# A nanobody against an archaeal nucleotidyl transferase domain protein

The target was a polymerase nucleotidyl transferase domain-containing protein from a Thermoproteota archaeon, possibly just one domain of it.

Target sequence: MRKGFLRRVREREERRISALRKILEDIKGKEIAIILFGSRARGESSASSDFDILAIVRDQRVSNELKEALRKERIPSDLHIFRLEEAKELLPSSSILLDALQEGLLLLDGLGIENLIEEAKNLKKRGIGRVKGGWKIAVS

Starting nanobody (VHH): DVQLQASGGGSVQAGGSLRLSCVASQNVSSFRYVGWYRQVPGSQRERVALIVEDNLSYAGSVEGRFTISRDNAKNSIYLQMNNLKPEDSAVYYCRAGNLDSYWGQGTQVTVSS

Backbone model:
């Protein structure tokens, strides 16, 4: 009984990861950057955890395509979408952007977001980011 | 499309108070961020106060004097401005967004010595 439950959980997880890889291949070459973050990126997730996904886009039409693909493949996801210029502005004040850009796994970079990631790392050096019990954000 | 309507600007003497209001055409709880910006002619629009994912942040020049809030039931964003200074004179704009951001029309704040 328990062995059958654990096998079904593992198989479902493998299908979700395979589907996510296929989605990433289908949108490769578009102006979008995708980061997996949260407990899964930190290695702290359970098999029931959602996929915390940050998408940075220049044009929202690409984000709609990603959203529909995740829904179609039934990937349990918490999708966060920012335009690149908004991400630059909001980074010091957004727990989502700080978590994703400081500790996330970059899955696809169709925008060239290396400067944004470097800014996030600089904020981390200044103590801005995830702390015990919460988040420290920038005071303006 | 989302529309934001800002109001509450006016003329006050230094040390006075004003409360700016911004009414949204849809639920303000649906926005990742809401905030107030201000602009003086010839300068870039500057961030004054933001709510981002329930985190509050303020420009250093207004911290302790200004308070941003939102009222989800009234679809409104507020900026309470106390102890106003001549340097606070500007056109104030509300902003709200998720993927796209939306701007209200400006409301003029003029603080005289």
């Amino acid at each position: 009984m328990r062995k059958g439950f654990l096998r079904r959980v593992r198989e479902r997880e493998e299908r979700r990861i395979s589907a996510l890889r296929k989605i990433l291949e289908d949108i490769k070459g578009k102006e979008i950057a995708i980061i997996l973050f949260g407990s899964r990126a930190r290695g702290e997730s359970s098999a029931s955890s959602d996929f915390d996904i940050l998408a940075i886009v220049r044009d929202q039409r690409v984000s709609n395509e990603l959203k529909e693909a995740l829904r179609k493949e039934r990937i349990p996801s918490d999708l966060h979408i920012f335009r690149l210029e908004e991400a630059k502005e909001l980074l010091p004040s957004s727990s989502i952007l700080l978590d994703a850009l400081q500790e996330g796994l970059l899955l696809l970079d169709g925008l060239g977001i290396e400067n944004l990631i470097e800014e996030a790392k600089n904020l981390k050096k200044r103590g801005i980011g995830r702390v015990k019990g919460g988040w420290k954000i920038a005071v303006s | 499309d989302v529309q934001l309507q800002a109001s509450g600007g006016g003329s006050v003497q230094a040390g006075g108070s004003l409360r700016l209001s911004c009414v949204a055409s849809q639920n303000v709880s649906s926005f990742r961020y809401v905030g107030w910006y201000r602009q003086v002619p010839g300068s870039q629009r500057e961030r004054v106060a933001l709510i981002v994912e329930d985190n509050l942040s303020y420009a250093g020049s207004v911290e302790g004097r200004f308070t941003i809030s939102r009222d989800n039931a009234k679809n409104s964003i507020y900026l309470q401005m106390n102890n106003l200074k001549p340097e606070d004179s500007a056109v104030y704009y509300c902003r709200a967004g998720n993927l796209d951001s939306y701007w209200g029309q400006g409301t003029q704040v003029t603080v005289s010595s």

The site took in target Q60, the strand from I81 to R83, the largely helical stretch from E86 to I96, and the C-terminal tail. Residues are numbered sequentially along each chain, not by an antibody scheme. All structures and binding outcomes here came from computational prediction, not measurement.

## CDR1 and CDR2 along the helices and tail

The variant S57V was predicted to bind more tightly than the starting design. In the binder's CDR2, serine had only grazed target S93 and A138. Valine packed against target V139, and neighbouring binder Y58 gained a backbone hydrogen bond to that residue. A small nonpolar side chain probably suited the hydrophobic tail, and the mutation was kept.

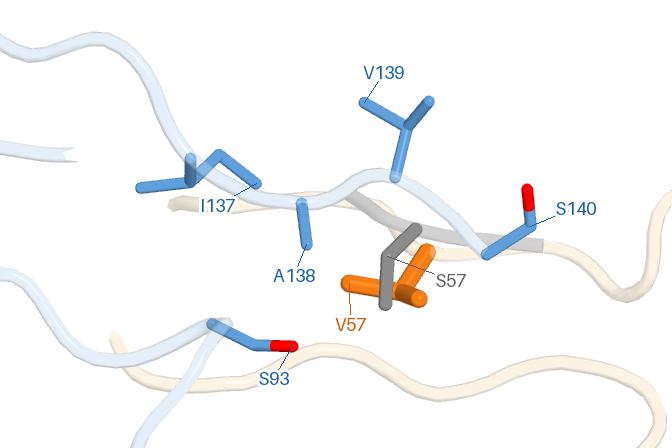
S57V near target S93, A138 and V139, with the old side chain gray, the new one orange and target residues blue. Dashes in these pictures mark polar contacts in a single prediction; the discussion ignores those that don't recur across predictions.

Adding R32K + Y33W in CDR1 gave a variant superior by the score. Lysine retained arginine's contacts with target F82 and the I81 backbone, and added packing and a salt bridge with target E86. Tryptophan, like tyrosine, hydrogen-bonded to E86 and lay against target L90, though it did not pack on E86. Elsewhere, binder E53 picked up a hydrogen bond to the target I96 backbone, while binder Y58 lost its bond to the tail. The salt bridge may have helped, but neither mutation was tested alone. Both were carried forward.

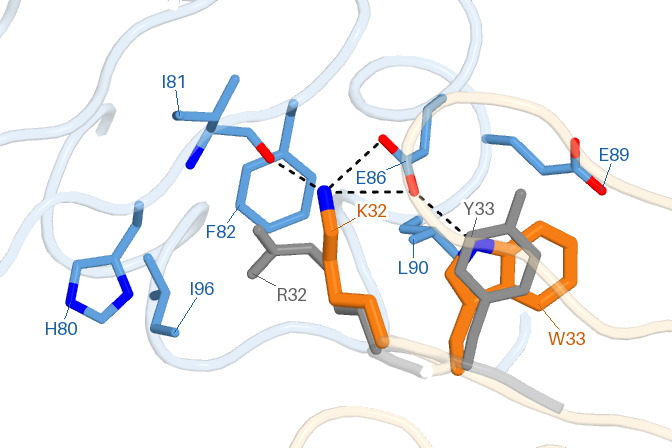
R32K + Y33W beside target I81, F82, E86 and L90.

With V28I + N55R added, the nanobody was predicted to bind more tightly than the best design so far. Binder position 28, in CDR1, made no lasting target contact with either side chain. In CDR2, arginine kept asparagine's hydrogen bond to target S95 and its packing on I137, but lost the bond to the S93 backbone. Binder W33 and Y37 now packed on target E86 and E89 respectively, and binder E53 gained a hydrogen bond to target S95, while binder K32 stopped packing on E86. The benefit may therefore have been indirect. This variant became the best design so far.

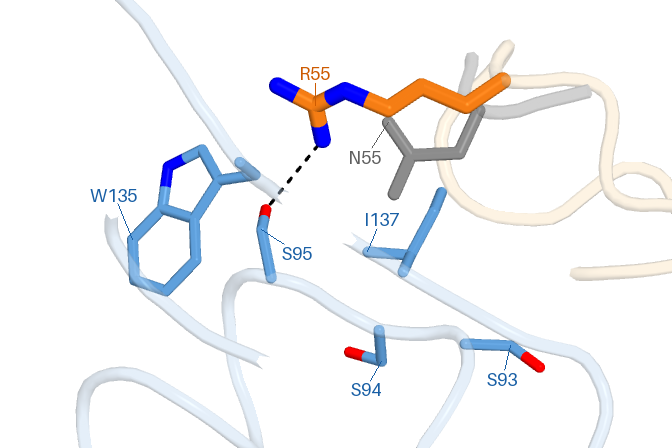
N55R among target S93, S95 and I137.

## Polar contacts at target R83, E86 and S94

D100E was predicted to bind far more weakly than the best design so far, and was dropped. The CDR3 aspartate had formed a salt bridge with target R83; with glutamate, the nanobody could not be placed reliably. Since the charge was unchanged, the extra methylene may have put the carboxylate in the wrong position.

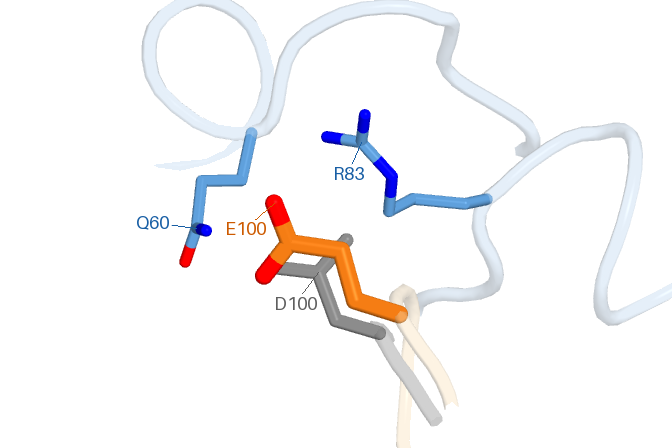
D100E by target Q60 and R83, with the variant laid onto the earlier pose.

W33F + Y58M was greatly inferior by the score and was set aside. Binder W33 had hydrogen-bonded to target E86 and covered E86 and L90, whereas binder Y58 only brushed target V139. No dependable complex emerged. Phenylalanine lacks the hydrogen-bond donor that tyrosine and tryptophan share, a plausible cause, though Y58M could have contributed.

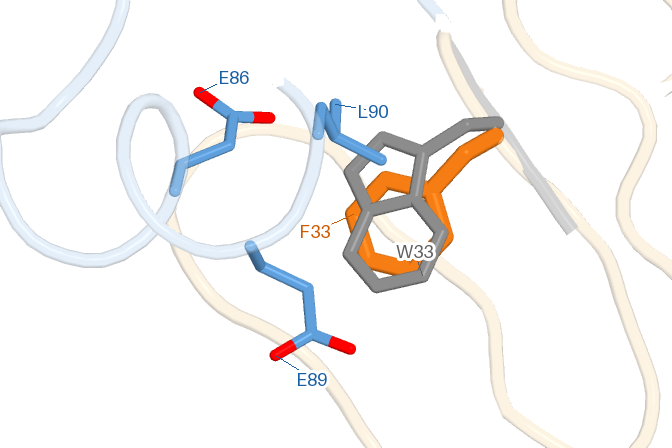
W33F facing target E86, E89 and L90, overlaid on the earlier pose.

For E53Q + N98L, predicted binding was much weaker, and neither mutation was kept. Binder E53 had hydrogen-bonded to target S94 and S95, including the S95 backbone, and packed on S94 and I96. Binder N98, in CDR3, scarcely reached target E86. The variant's position was uncertain, perhaps because a neutral amide accepts hydrogen bonds less strongly than a carboxylate, although the leucine may share the blame.

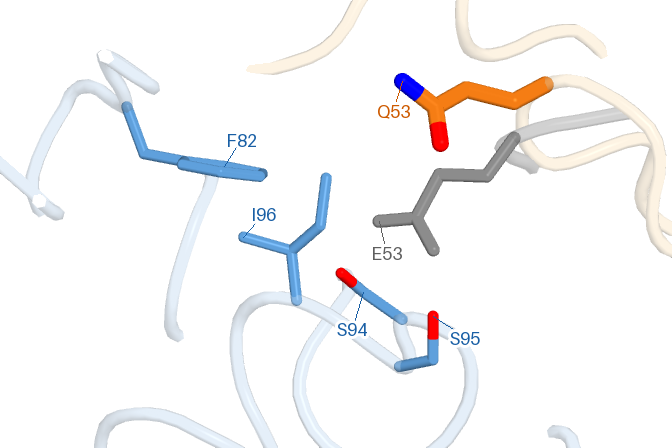
E53Q near target S94, S95 and I96, shown in the earlier pose.

K32E, too, was far inferior by the score and was discarded. The binder's lysine had bonded to the target I81 backbone and paired with target E86, and the reversed charge left no trustworthy binding mode. Unlike lysine or arginine, glutamate cannot donate a hydrogen bond to a carbonyl, and it would probably repel E86.

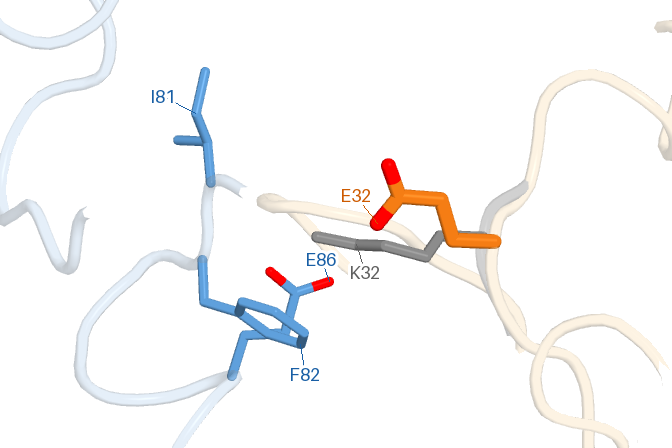
K32E next to target I81, F82 and E86, superposed on the earlier pose.

## CDR3 on the target strand, with mutations in CDR2

L99Q was predicted to bind much more weakly, so leucine stayed. In the best design so far, binder L99 nestled against target Q60, I81, F82 and R83, with its backbone hydrogen-bonded to target E86. Glutamine gave no well-defined complex, suggesting that this patch favoured a nonpolar side chain over a polar one of similar size.

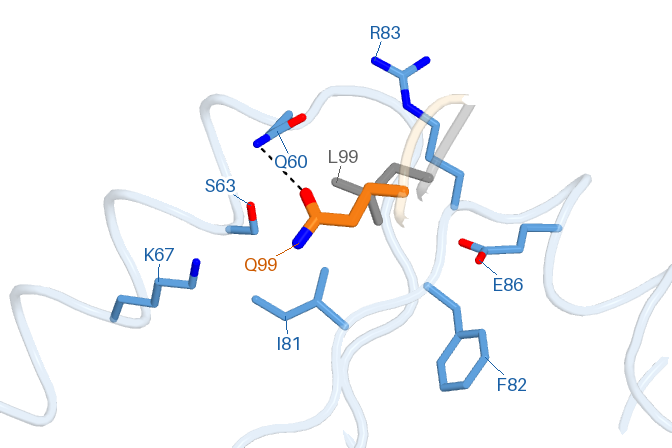
L99Q amid target Q60, I81, F82 and R83.

The variant N98S + L99H was inferior by the score and was not retained. At binder position 98, serine, like asparagine, hardly met target E86. Histidine still packed on target Q60, I81 and R83 and added a hydrogen bond to Q60, but the F82 contact and the backbone bond to E86 disappeared. Binder W33 also lost its packing on E86. The ring apparently replaced only part of leucine's fit, though the serine's share was unknown.

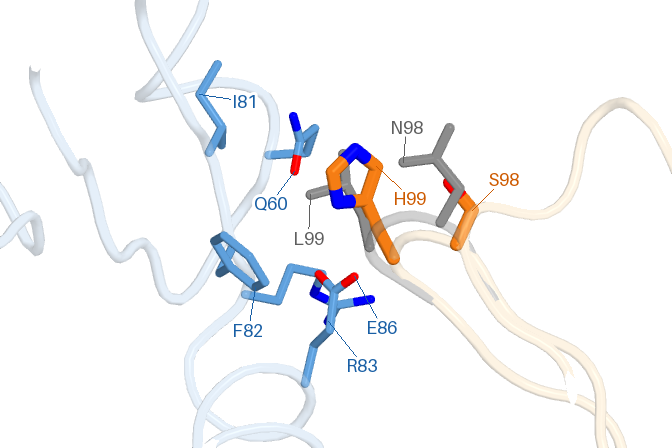
N98S + L99H with target Q60, I81, F82, R83 and E86.

E53S + D100W was predicted to bind far more weakly and went no further. It removed the binder carboxylates that had engaged target S94, S95 and R83, and no reliable placement remained. Serine was probably too short to reproduce glutamate's contacts, and tryptophan cannot form a salt bridge; either loss might have sufficed.

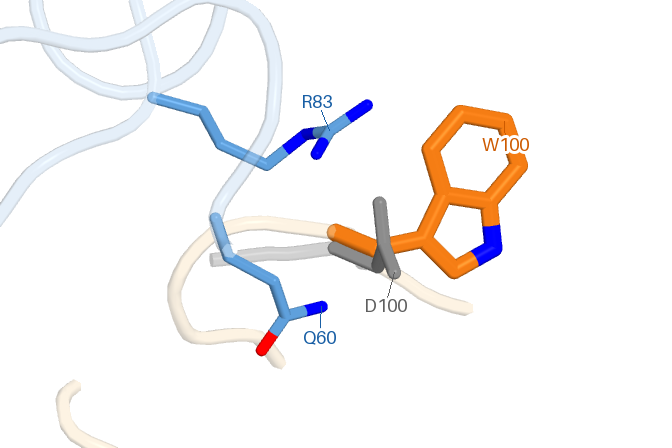
D100W close to target Q60 and R83, laid onto the earlier pose.

By the score, L50A + N98T was greatly inferior, and it was rejected. Binder L50, in CDR2, had only skimmed target L90 and S93, as binder N98 had target E86. Such marginal contacts did not explain why the variant lacked a convincing pose. These residues may have supported the nanobody's own loops.

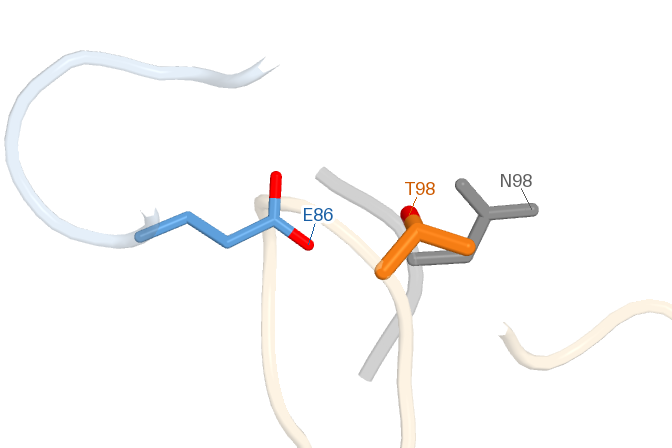
N98T near target E86, overlaid on the earlier pose.

Y58P + L99R was also dropped, being predicted to bind much more weakly. Binder Y58 had made little contact with target V139, while binder L99 had packed along the target strand. The resulting complex was uncertain. Arginine would bring positive charge close to target R83, and proline could distort the binder's backbone, so the two effects could not be separated.

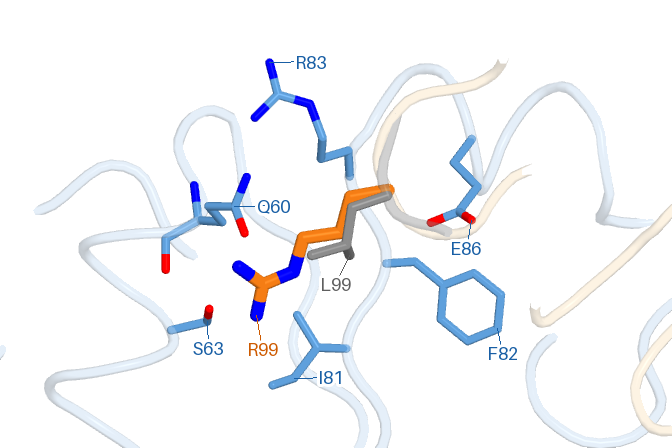
L99R beside target Q60, I81, F82 and R83, shown in the earlier pose.

N98P + D100E proved far inferior by the score and was left behind. Binder N98 had lightly touched target E86, binder D100 had paired with target R83, and the variant could not be positioned with confidence. D100E had already caused a large loss alone, so this showed only that proline did not rescue it.

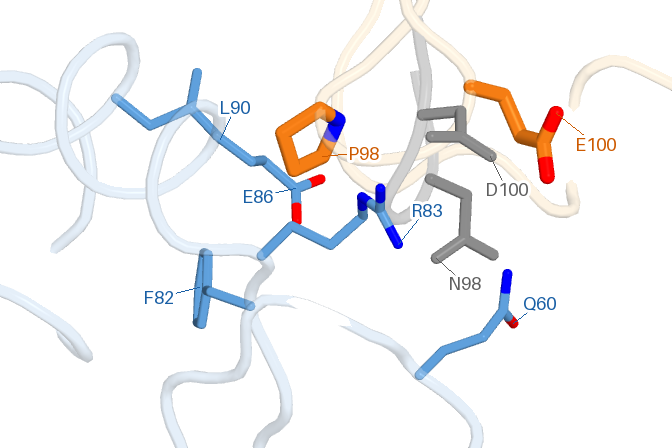
N98P + D100E near target R83 and E86, superposed on the earlier pose.

## The surface around target L90 and S93

Predicted binding was much weaker with L50Y + G97K, which was not adopted. Binder L50 had sat at the edge of target L90 and S93, and binder G97, in CDR3, at the edge of target E86. The old contacts said little about why no credible complex formed. Both replacements were larger, so crowding or a change in loop shape was possible.

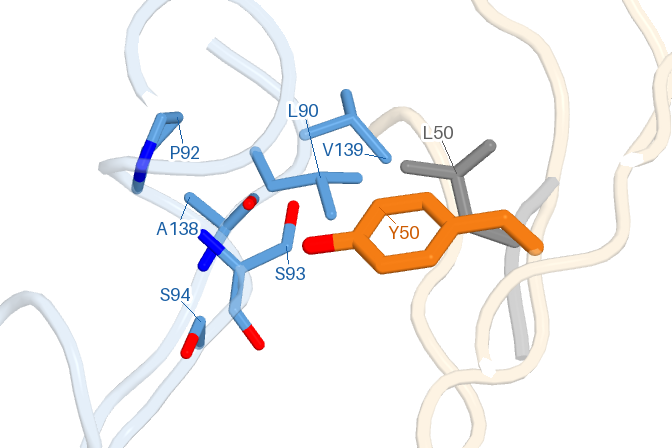
L50Y facing target L90, P92 and S93, laid onto the earlier pose.

E53L + D100Q was far inferior by the score, leaving the best design so far unchanged. Leucine could not make binder E53's hydrogen bonds to target S94 and S95, and glutamine lacked the charge that binder D100 had offered target R83. The pose was again unreliable, consistent with a need for at least one of these acidic side chains.

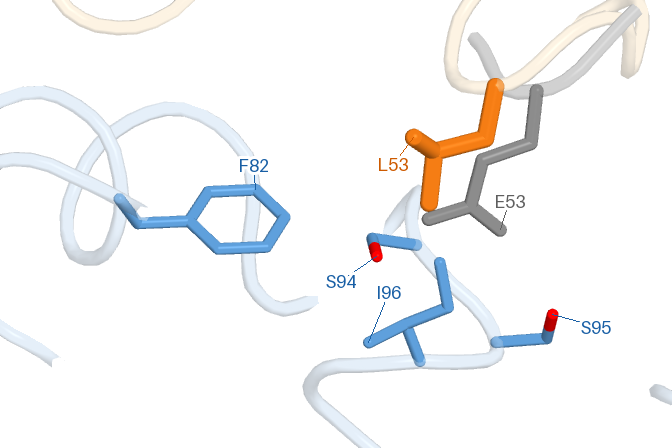
E53L by target S94, S95 and I96, overlaid on the earlier pose.

V52F was predicted to bind far more weakly and was not kept. The CDR2 valine had fitted against target S93 and S94. With phenylalanine, the nanobody adopted a different pose, in which the ring lay on target R42 and E103. The original spot was probably too tight for an aromatic ring.

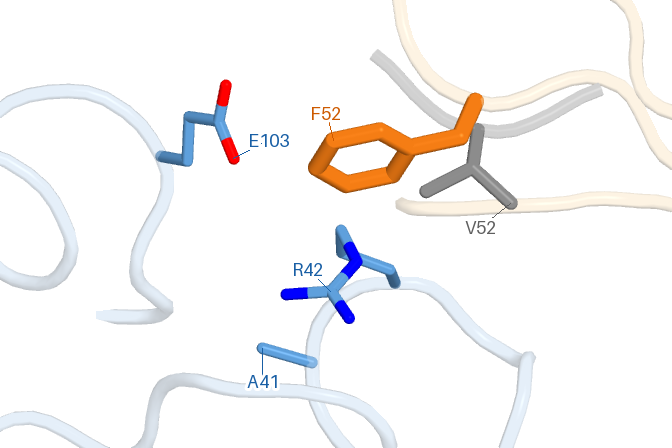
V52F with target A41, R42 and E103, the earlier binder laid onto the variant's pose.

W33M was greatly inferior by the score, and tryptophan remained. The binder's indole had packed on target E86 and L90 and hydrogen-bonded to E86, while methionine yielded no dependable pose. Taken with tyrosine and phenylalanine, this suggested that hydrophobicity was not enough, and that the position favoured a ring bearing a hydrogen-bond donor.

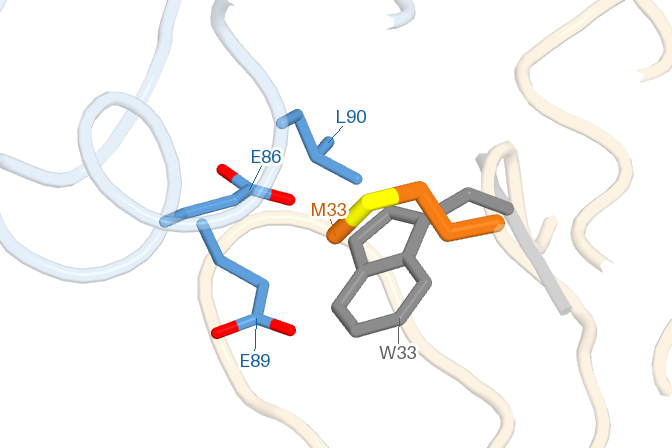
W33M near target E86, E89 and L90, shown in the earlier pose.

## What the target wants from a binder

The best design overall carried V28I + R32K + Y33W + N55R + S57V. It was predicted to bind far more tightly than the starting nanobody, with a confidently modelled interface.

Final sequence: DVQLQASGGGSVQAGGSLRLSCVASQNISSFKWVGWYRQVPGSQRERVALIVEDRLVYAGSVEGRFTISRDNAKNSIYLQMNNLKPEDSAVYYCRAGNLDSYWGQGTQVTVSS

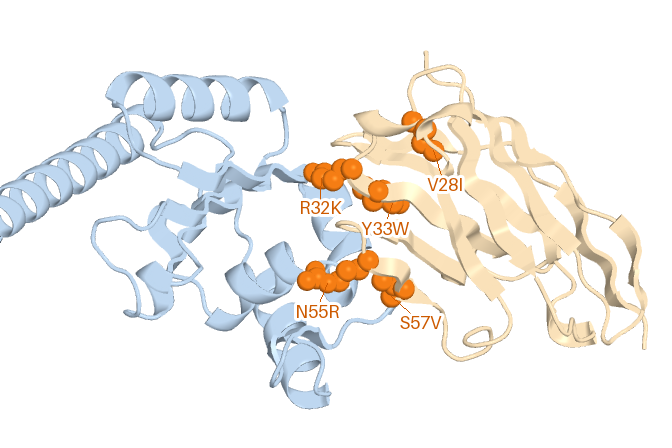
The final complex, with the target pale blue, the binder pale orange and the side chains that differ from the start as orange spheres.

The predictions favoured a binder that complemented the target's charges: a positive residue at binder position 32 for target E86 and the I81 backbone, and aspartate specifically at 100 for target R83. Target E89 was held by binder Y37, R47 and R95, none of which was varied. Glutamate at binder position 53 appeared suited to target S94 and S95, although it was only ever changed alongside other residues.

For packing, the predictions favoured a hydrogen-bonding aromatic at binder position 33 over target E86 and L90, leucine at 99 on the target strand, and compact valines at 52 and 57 against target S93, S94 and the tail. Binder R55 spanned target S95 and I137, though its own contribution was never isolated.

They argued against an acid at binder position 32, a longer side chain at 100, polar residues at 99, bulk at 52 and the loss of the donor-bearing ring at 33. Binder positions 50, 58, 97 and 98 made little contact, yet every paired mutation involving them was inferior by the score, so they could not be assumed free to vary.